# Substitutions in a three-helix minibinder against a thioredoxin domain protein

The target is a thioredoxin domain-containing protein from Alphaproteobacteria.

Target sequence: MNSYRFDYGFFRRLFVLAAILAFVMPATNANAQLLHDVKAKPAAKNFELPDLDGKNVKLSDFSGKVVVVNFWATWCPPCRKEIPSMQRAWNILKEKDVMMLAVHVGGTEDKVWTFLTDFGVEFPVLMDKSSKVSRAWPLVGLPVTFIVDPKGRIALRAIGGREWDDPKLIDQILALRE

Starting binder sequence: MEYDEEYEEDLESAFSEAIERMIEEKNFTEESLKKYAEENGMTLYEAKLYFGSLLYLYVDEILEEIEKEKQ

Modelled complex:
Amino acid sequence: MNSYRFDYGFFRRLFVLAAILAFVMPATNANAQLLHDVKAKPAAKNFELPDLDGKNVKLSDFSGKVVVVNFWATWCPPCRKEIPSMQRAWNILKEKDVMMLAVHVGGTEDKVWTFLTDFGVEFPVLMDKSSKVSRAWPLVGLPVTFIVDPKGRIALRAIGGREWDDPKLIDQILALRE
Amino acid sequence: MEYDEEYEEDLESAFSEAIERMIEEKNFTEESLKKYAEENGMTLYEAKLYFGSLLYLYVDEILEEIEKEKQ
């Protein structure tokens, strides 16, 4: 028997999905904030996107550096929740030869600019207005963050929000430097 | 070691698939998601990511509730 109708009951029990997730994940271990290894280390797809001033930025311009590539949007609640710690992490990482590129999915420069002004964001933000870059990266929701190593490979990943200035998380990022 | 990495990849794949199925089956069709996208000035792609984002937001709250239940 095909499970299509069985799947409908599954979705109506959103809390059942959450319980399954918690059953598979270690319950209540605070280290859920760590970055996860990407064993295959696939090549990061290059992109060229404008910043808010319209200046084009290429991922490949940062070869030889560790690059934090964050996908986000102003309408994304967990993205907004992590912004303060991302700013604190940027203040640390920019002094340690690590780049951060926050790729905004869709939207307009004006809406993003207004939002960033209200939050006091100083890390680089790039506009993916057509979502073409976002579609080429494995996103199901936001935020998703990839840590690209100096060889241009995806070495670490975070699905969902983090406290980005957690010293253990910072140490994971810095360990990728050559 | 290898178990830990494969476990997390399997978990993330299952989680991503559950999100996709939840989005599709919550409304039974893409029609309701398209309506949501239009009402909010989003593309269909953006609306799919929005619902995925809501689940990410609640993961920590859900884990905390499970911890309280074990008391």

Every structure and binding effect described here was computed; none was measured in a laboratory.

## E8R, L11V and E25N

All three substitutions fell on the binder's helix 1. E8R reversed a charge, L11V trimmed a greasy side chain, and E25N removed a negative charge. Computed binding stayed about level, so the parent sequence was kept. Neither the parent nor the mutant had a reliably modelled position on the target, so no contact can be credited or blamed.

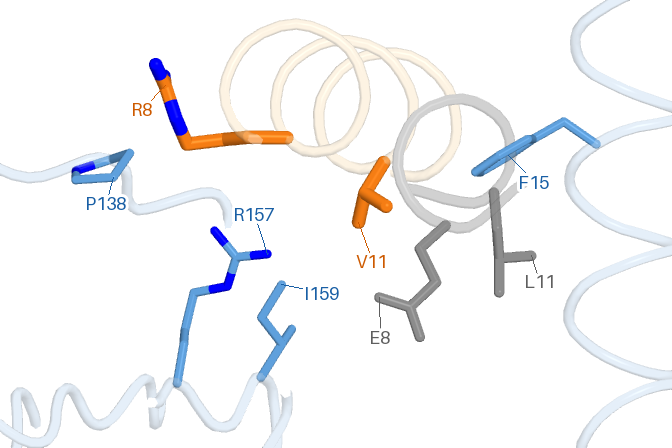
Close-up of E8R and L11V, with the old side chains in gray, the new ones in orange and the target's F15, P138, R157 and I159 in blue. Each close-up shows one of several predicted models, with close polar atoms joined by dashes; a bond that most other predictions lack is treated as absent in the text.

## Y7E, I19L and L57I

This mutant swapped an aromatic ring for a negative charge at Y7 on helix 1, and exchanged one branched aliphatic for another at I19 on helix 1 and L57 on helix 3. The set was predicted to destabilize the complex, and the parent sequence stood. Y7E was the most drastic change chemically, but the three were made together and neither model was dependable, so the cause stays open.

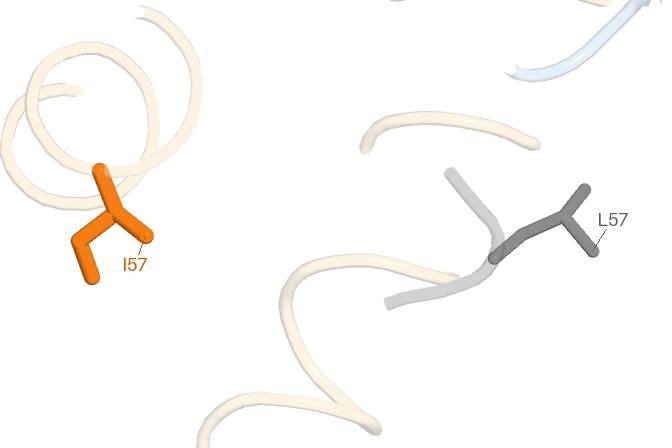
Close-up of L57I, with the old side chain in gray and the new one in orange; no target residue is close enough to be drawn.

## E8V, M22Q and I66V

Here E8 on helix 1 lost its charge to valine, M22 on the same helix became polar, and I66 near the end of helix 3 became slightly smaller. Computed binding hardly moved, and the parent sequence was retained. E8 had now been changed to both arginine and valine, each time in company and each time with little predicted effect. With no trustworthy interface on either side, the contacts offer no explanation.

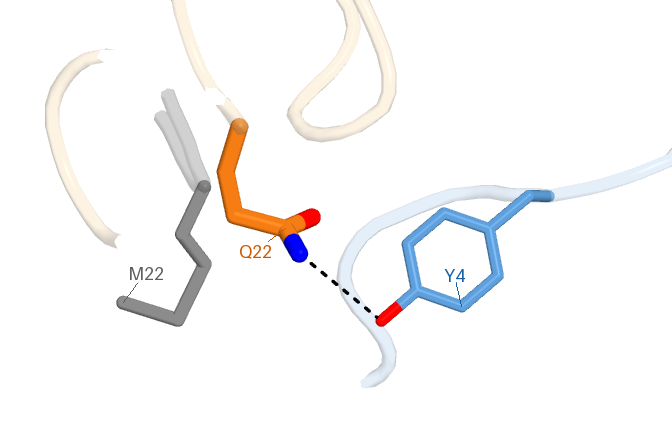
Close-up of M22Q, with the old side chain in gray, the new one in orange and the target's Y4 in blue.

## F15L, E38K and I66R

F15L replaced an aromatic ring on helix 1 with a smaller aliphatic chain, E38K reversed a charge on helix 2, and I66R put a long positive side chain on helix 3. Together they were predicted to stabilize the complex, so all three were carried forward. The mutant could now be placed on the target with more assurance, yet none of the new residues held a lasting contact with it. The gain therefore has no visible source at the interface, and it can't be divided among the three.

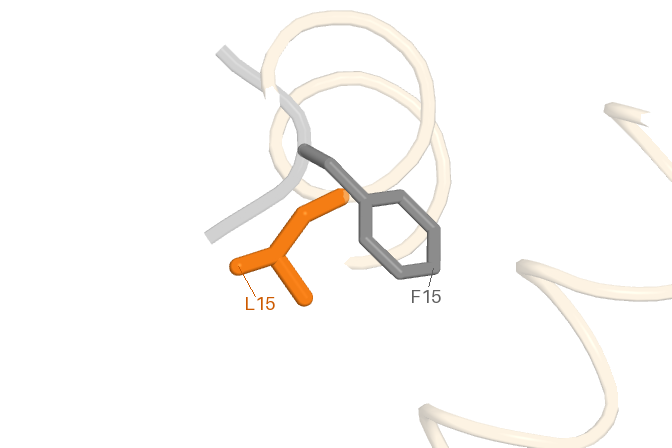
Close-up of F15L, with the old side chain in gray and the new one in orange; no target residue is close enough to be drawn.

## E5D, N40D and G52A

E5D shortened an acid on helix 1, N40D added a negative charge on helix 2, and G52A added a methyl group on helix 3. Computed binding went down sharply, and the parent sequence stayed. In the parent, E5 and N40 had no stable target contact, while G52 lightly touched the target's V140 and G141. Crowding at G52 is a possible reason, since even a methyl group needs room, but the mutant had no reliable pose and the other two changes can't be excluded.

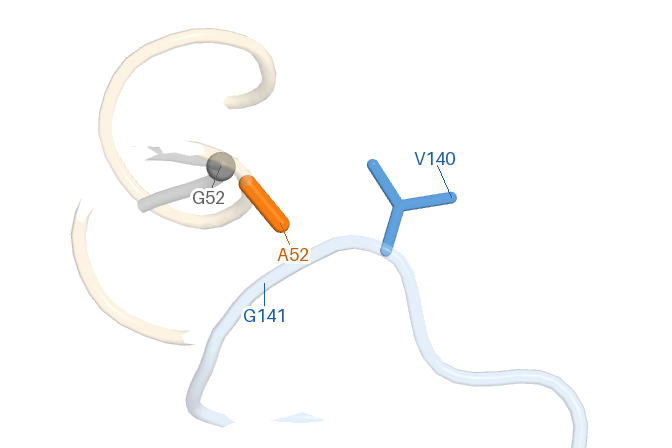
Close-up of G52A, with the old residue in gray, the new one in orange and the target's V140 and G141 in blue.

## K35R

K35 sits on helix 2, where this substitution exchanged one positive side chain for another. Computed binding was essentially unchanged, and the parent sequence was kept. Neither lysine nor arginine held a steady contact with the target, although the modelled pose moved somewhat. Preserving the charge at a position without a contact probably left little to gain or lose.

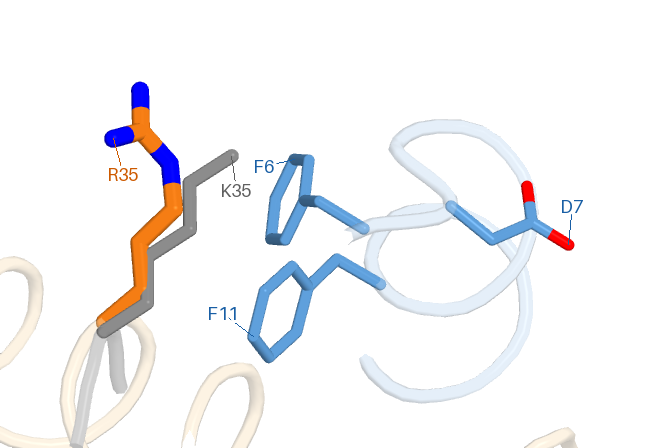
Close-up of K35R, with the old side chain in gray, the new one in orange and the target's F6, D7 and F11 in blue.

## Y45W, G52Q and L57I

All three positions lie on helix 3. Y45W enlarged an aromatic side chain and removed its hydroxyl, G52Q put a long polar chain in place of glycine, and L57I moved a branch point. The mutant was predicted to destabilize the complex, so the parent sequence remained. There, Y45 had packed against the target's S131, S134 and R135 and hydrogen-bonded to the backbone of S134, G52 had made slight contact with V140 and G141, and L57 had no settled partner. Losing the tyrosine hydroxyl or crowding G52 could each have contributed, but the mutant's pose was unreliable and the test doesn't separate them.

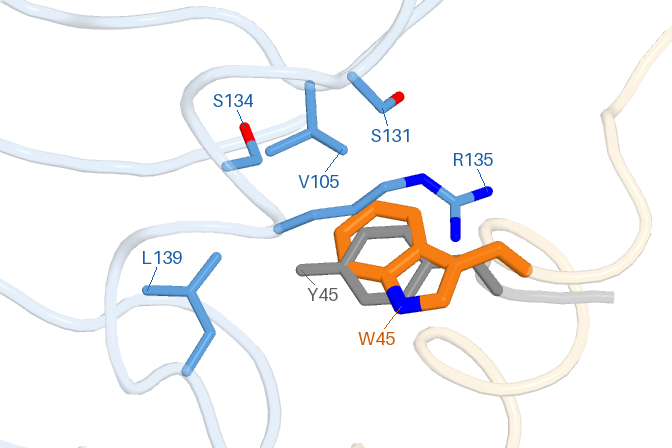
Close-up of Y45W, with the old side chain in gray, the new one in orange and the target's V105, S131, S134, R135 and L139 in blue.

## E64D

This substitution on helix 3 kept the negative charge but shortened the side chain. Computed binding came out about equal, and the parent sequence was left as it was. Neither acid kept a consistent target contact, even though the pose shifted. With no contact to lose, the shorter reach probably mattered little in this context.

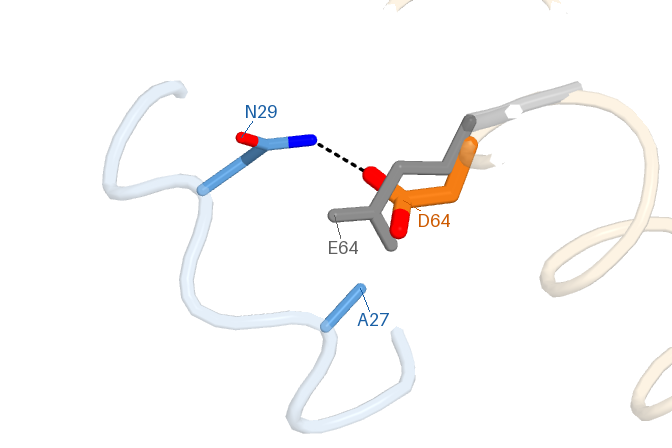
Close-up of E64D, with the old side chain in gray, the new one in orange and the target's A27 and N29 in blue.

## Y56E

On helix 3, this single substitution replaced a large aromatic side chain with a charged one. It was predicted to destabilize the complex, and the parent sequence was kept. Y56 had packed against the target's I159 and G160; with glutamate there, the model no longer settled on a dependable pose. The likely reason is that glutamate can't replace the ring's nonpolar packing surface.

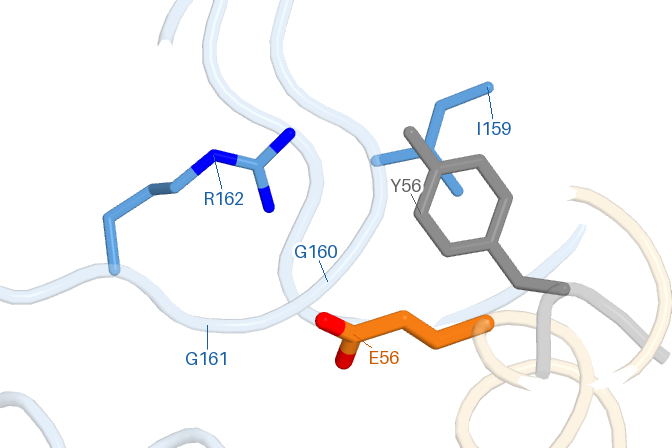
Close-up of Y56E, with the old side chain in gray, the new one in orange and the target's I159, G160, G161 and R162 in blue.

## L49I, Y50L and E61Y

These were again helix 3 positions: L49I changed the shape of an aliphatic side chain, Y50L removed an aromatic ring, and E61Y turned an acid into an aromatic. Computed binding dropped heavily, and the parent sequence held. L49 had packed across the target's V105, L139, V140, G141 and L142, and Y50 against W75, whereas E61 had no stable contact. Disturbing two packed positions at once plausibly explains much of the loss, though this mutant can't apportion it.

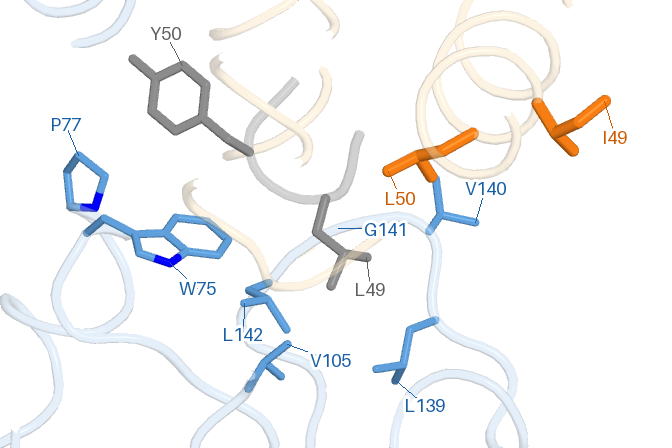
Close-up of L49I and Y50L, with the old side chains in gray, the new ones in orange and the target's W75, P77, V105, L139, V140, G141 and L142 in blue.

## E5D, S53D and E64R

E5D shortened an acid on helix 1, while on helix 3 S53D introduced a negative charge and E64R reversed one. The combination was predicted to destabilize the complex severely, so the parent sequence carried on. Only S53 had a clear role there, a side-chain hydrogen bond to the backbone of the target's L142. Replacing that small hydroxyl with a bulkier, charged group may have hurt, but the effect wasn't isolated and the mutant's pose was unreliable.

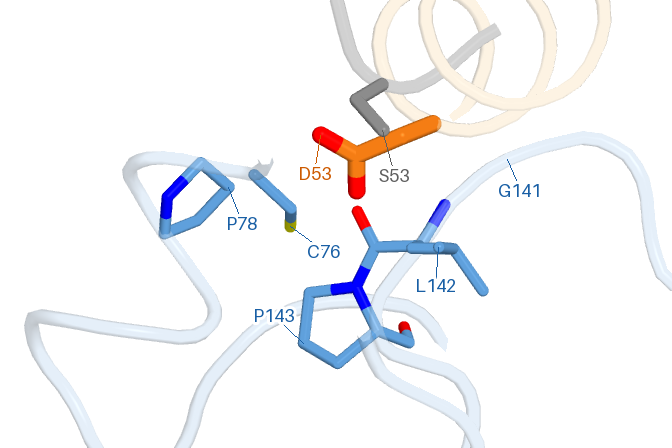
Close-up of S53D, with the old side chain in gray, the new one in orange and the target's C76, P78, G141, L142 and P143 in blue.

## L49I

This mutant tested the L49I change alone. Computed binding went down, and the parent sequence kept its leucine. Isoleucine still packed on the target's V140, G141 and L142 and picked up W75, but it lost V105 and L139. The pose also shifted: the binder's E46 gave up its packing on W75 and gained a hydrogen bond to the backbone of G107. Leucine and isoleucine are similarly greasy, so side-chain shape is the probable difference.

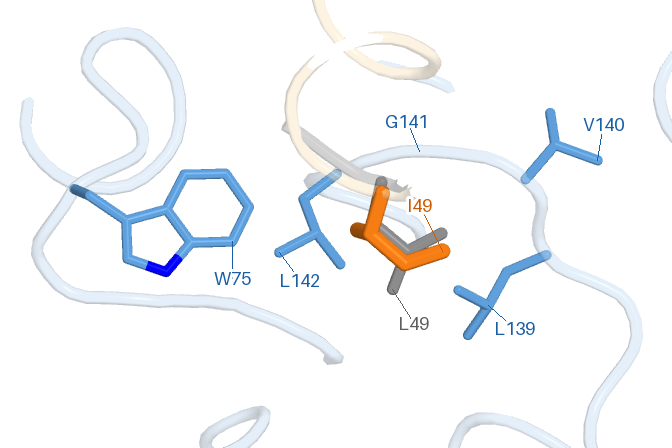
Close-up of L49I, with the old side chain in gray, the new one in orange and the target's W75, L139, V140, G141 and L142 in blue.

## N40L, Y45H and F51T

N40L put a greasy side chain on helix 2, while Y45H and F51T each gave up a large aromatic on helix 3 for something smaller and more polar. The set was predicted to destabilize the complex, and the parent sequence was unchanged. N40 had no lasting contact, Y45 had its packing on S131, S134 and R135 plus the hydrogen bond to S134's backbone, and F51 packed on the target's F11. Loss of packing from the two bulky rings is a reasonable suspect, but the shares of Y45H and F51T are unknown.

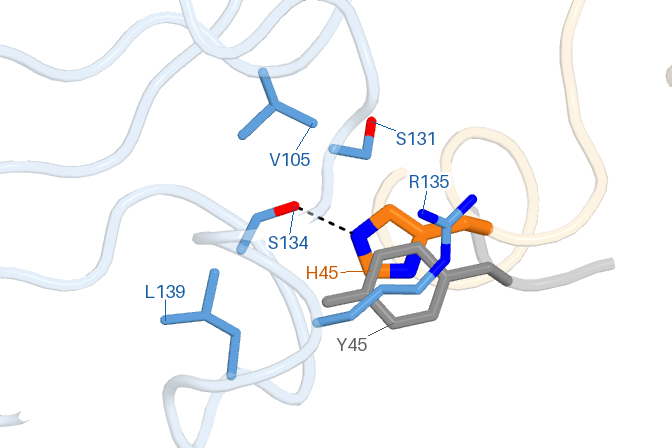
Close-up of Y45H, with the old side chain in gray, the new one in orange and the target's V105, S131, S134, R135 and L139 in blue.

## E39L

This single substitution on helix 2 replaced a charged side chain with a greasy one. Computed binding fell, and the parent sequence was retained. E39 had no steady contact with the target, and the mutant lacked a dependable pose, so the contacts don't explain the drop.

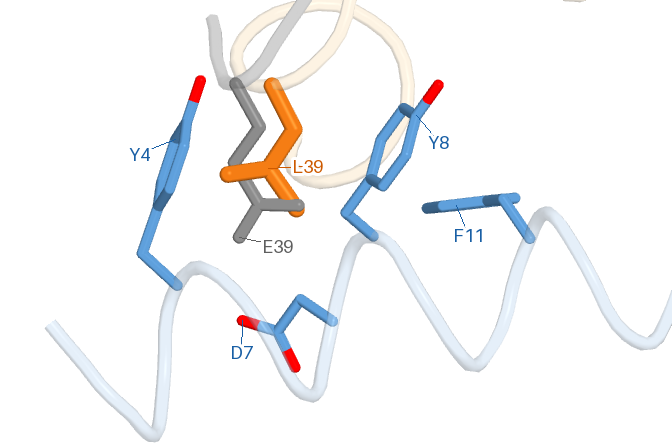
Close-up of E39L, with the old side chain in gray, the new one in orange and the target's Y4, D7, Y8 and F11 in blue.

## I19R

On helix 1, a greasy side chain became a long, positively charged one. This substitution was predicted to stabilize the complex by itself, and it joined the parent sequence. I19 had no stable contact, and R19 only grazed the target's V140. The pose shifted as well, with the binder's Y56 gaining packing on V140 and V144. That added aromatic packing may account for more of the gain than the arginine's own slight touch.

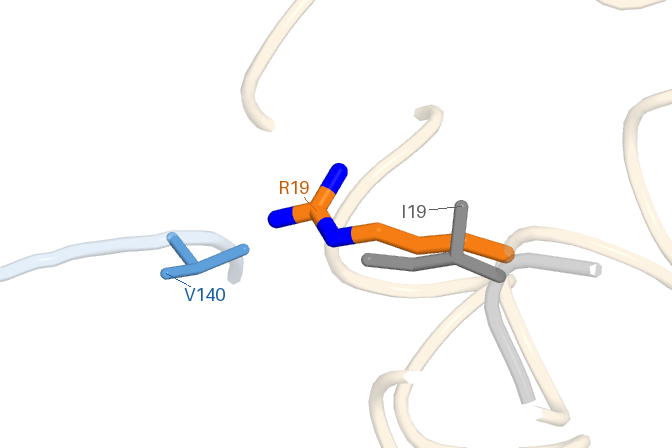
Close-up of I19R, with the old side chain in gray, the new one in orange and the target's V140 in blue.

## L33E, L57I and D60L

L33E placed a charge on helix 2, L57I reshaped an aliphatic on helix 3, and D60L exchanged an acid for a greasy side chain about one turn further along. Computed binding went up by a large margin, and all three were carried forward. None of the original residues had a settled contact, and E33 still had none, but I57 packed on the target's P78 and L60 on G160. Elsewhere, Y56 gained packing on G160, L63 packed on A32, and E64 hydrogen-bonded to Q33. Extra nonpolar packing along helix 3 is the likeliest reason, though the three contributions can't be separated.

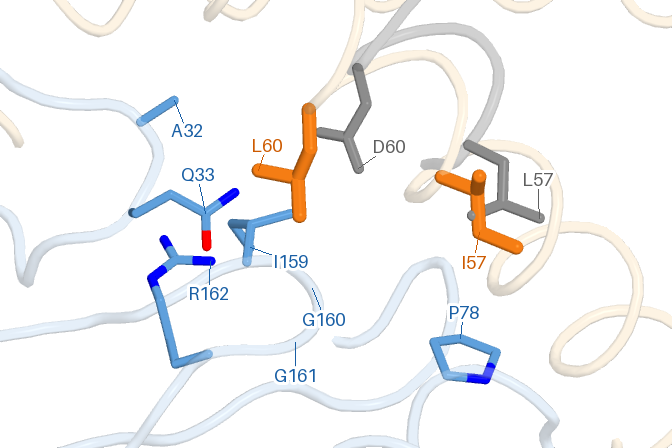
Close-up of D60L and L57I, with the old side chains in gray, the new ones in orange and the target's A32, Q33, P78, I159, G160, G161 and R162 in blue.

## The best design

This last mutant was the overall best, with much stronger predicted binding than the starting sequence and a confidently modelled interface. It carries F15L, I19R, L33E, E38K, L57I, D60L and I66R.

Final binder sequence: MEYDEEYEEDLESALSEARERMIEEKNFTEESEKKYAKENGMTLYEAKLYFGSLLYIYVLEILEEREKEKQ

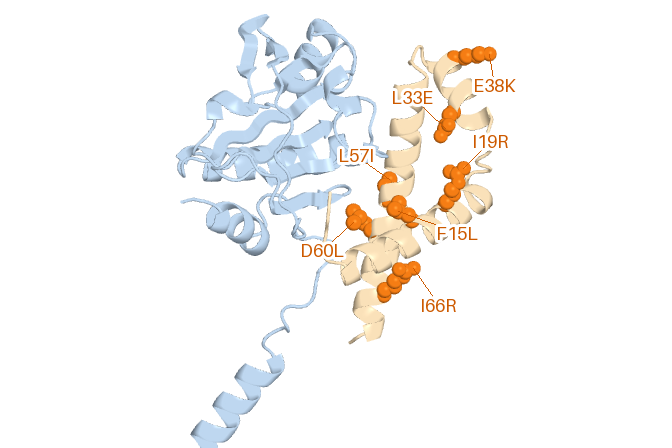
The whole final complex, with the target in pale blue, the binder in pale orange and the side chains that differ from the start as orange spheres.

## What this target wants from a binder

The predictions favor a helix 3 that lays aromatic and aliphatic side chains over the target's W75, its L139–L142 stretch and G160, with polar groups at the edges. The clearest single-substitution evidence is at two positions: Y56 should stay aromatic rather than become acidic, and L49 should stay leucine, since even isoleucine lowered computed binding.

Y45 and Y50 also look best as tyrosines, packing on S131, S134 and R135 and on W75 and P77 respectively, but their replacements were tested only in groups. The same doubt applies to keeping S53 small and able to hydrogen-bond to L142's backbone, and to keeping G52 as glycine.

Further along the helix, the final model favors aliphatics at positions 57, 60 and 63, against P78, G160 and A32. L57I is no universal improvement, because it also appeared in two losing combinations. E64 and E67 supply hydrogen bonds near Q33 and A32; E64D was neutral before the E64 contact had formed, so it says little about the final interface. On helix 1, E8 forms a salt bridge with R157 in the final model, but its substitutions were tried only before a reliable pose existed.

The main things to avoid are charge in the packed center of helix 3 and the assumption that residues without contacts are free to change: E39L lowered computed binding with no contact to explain it.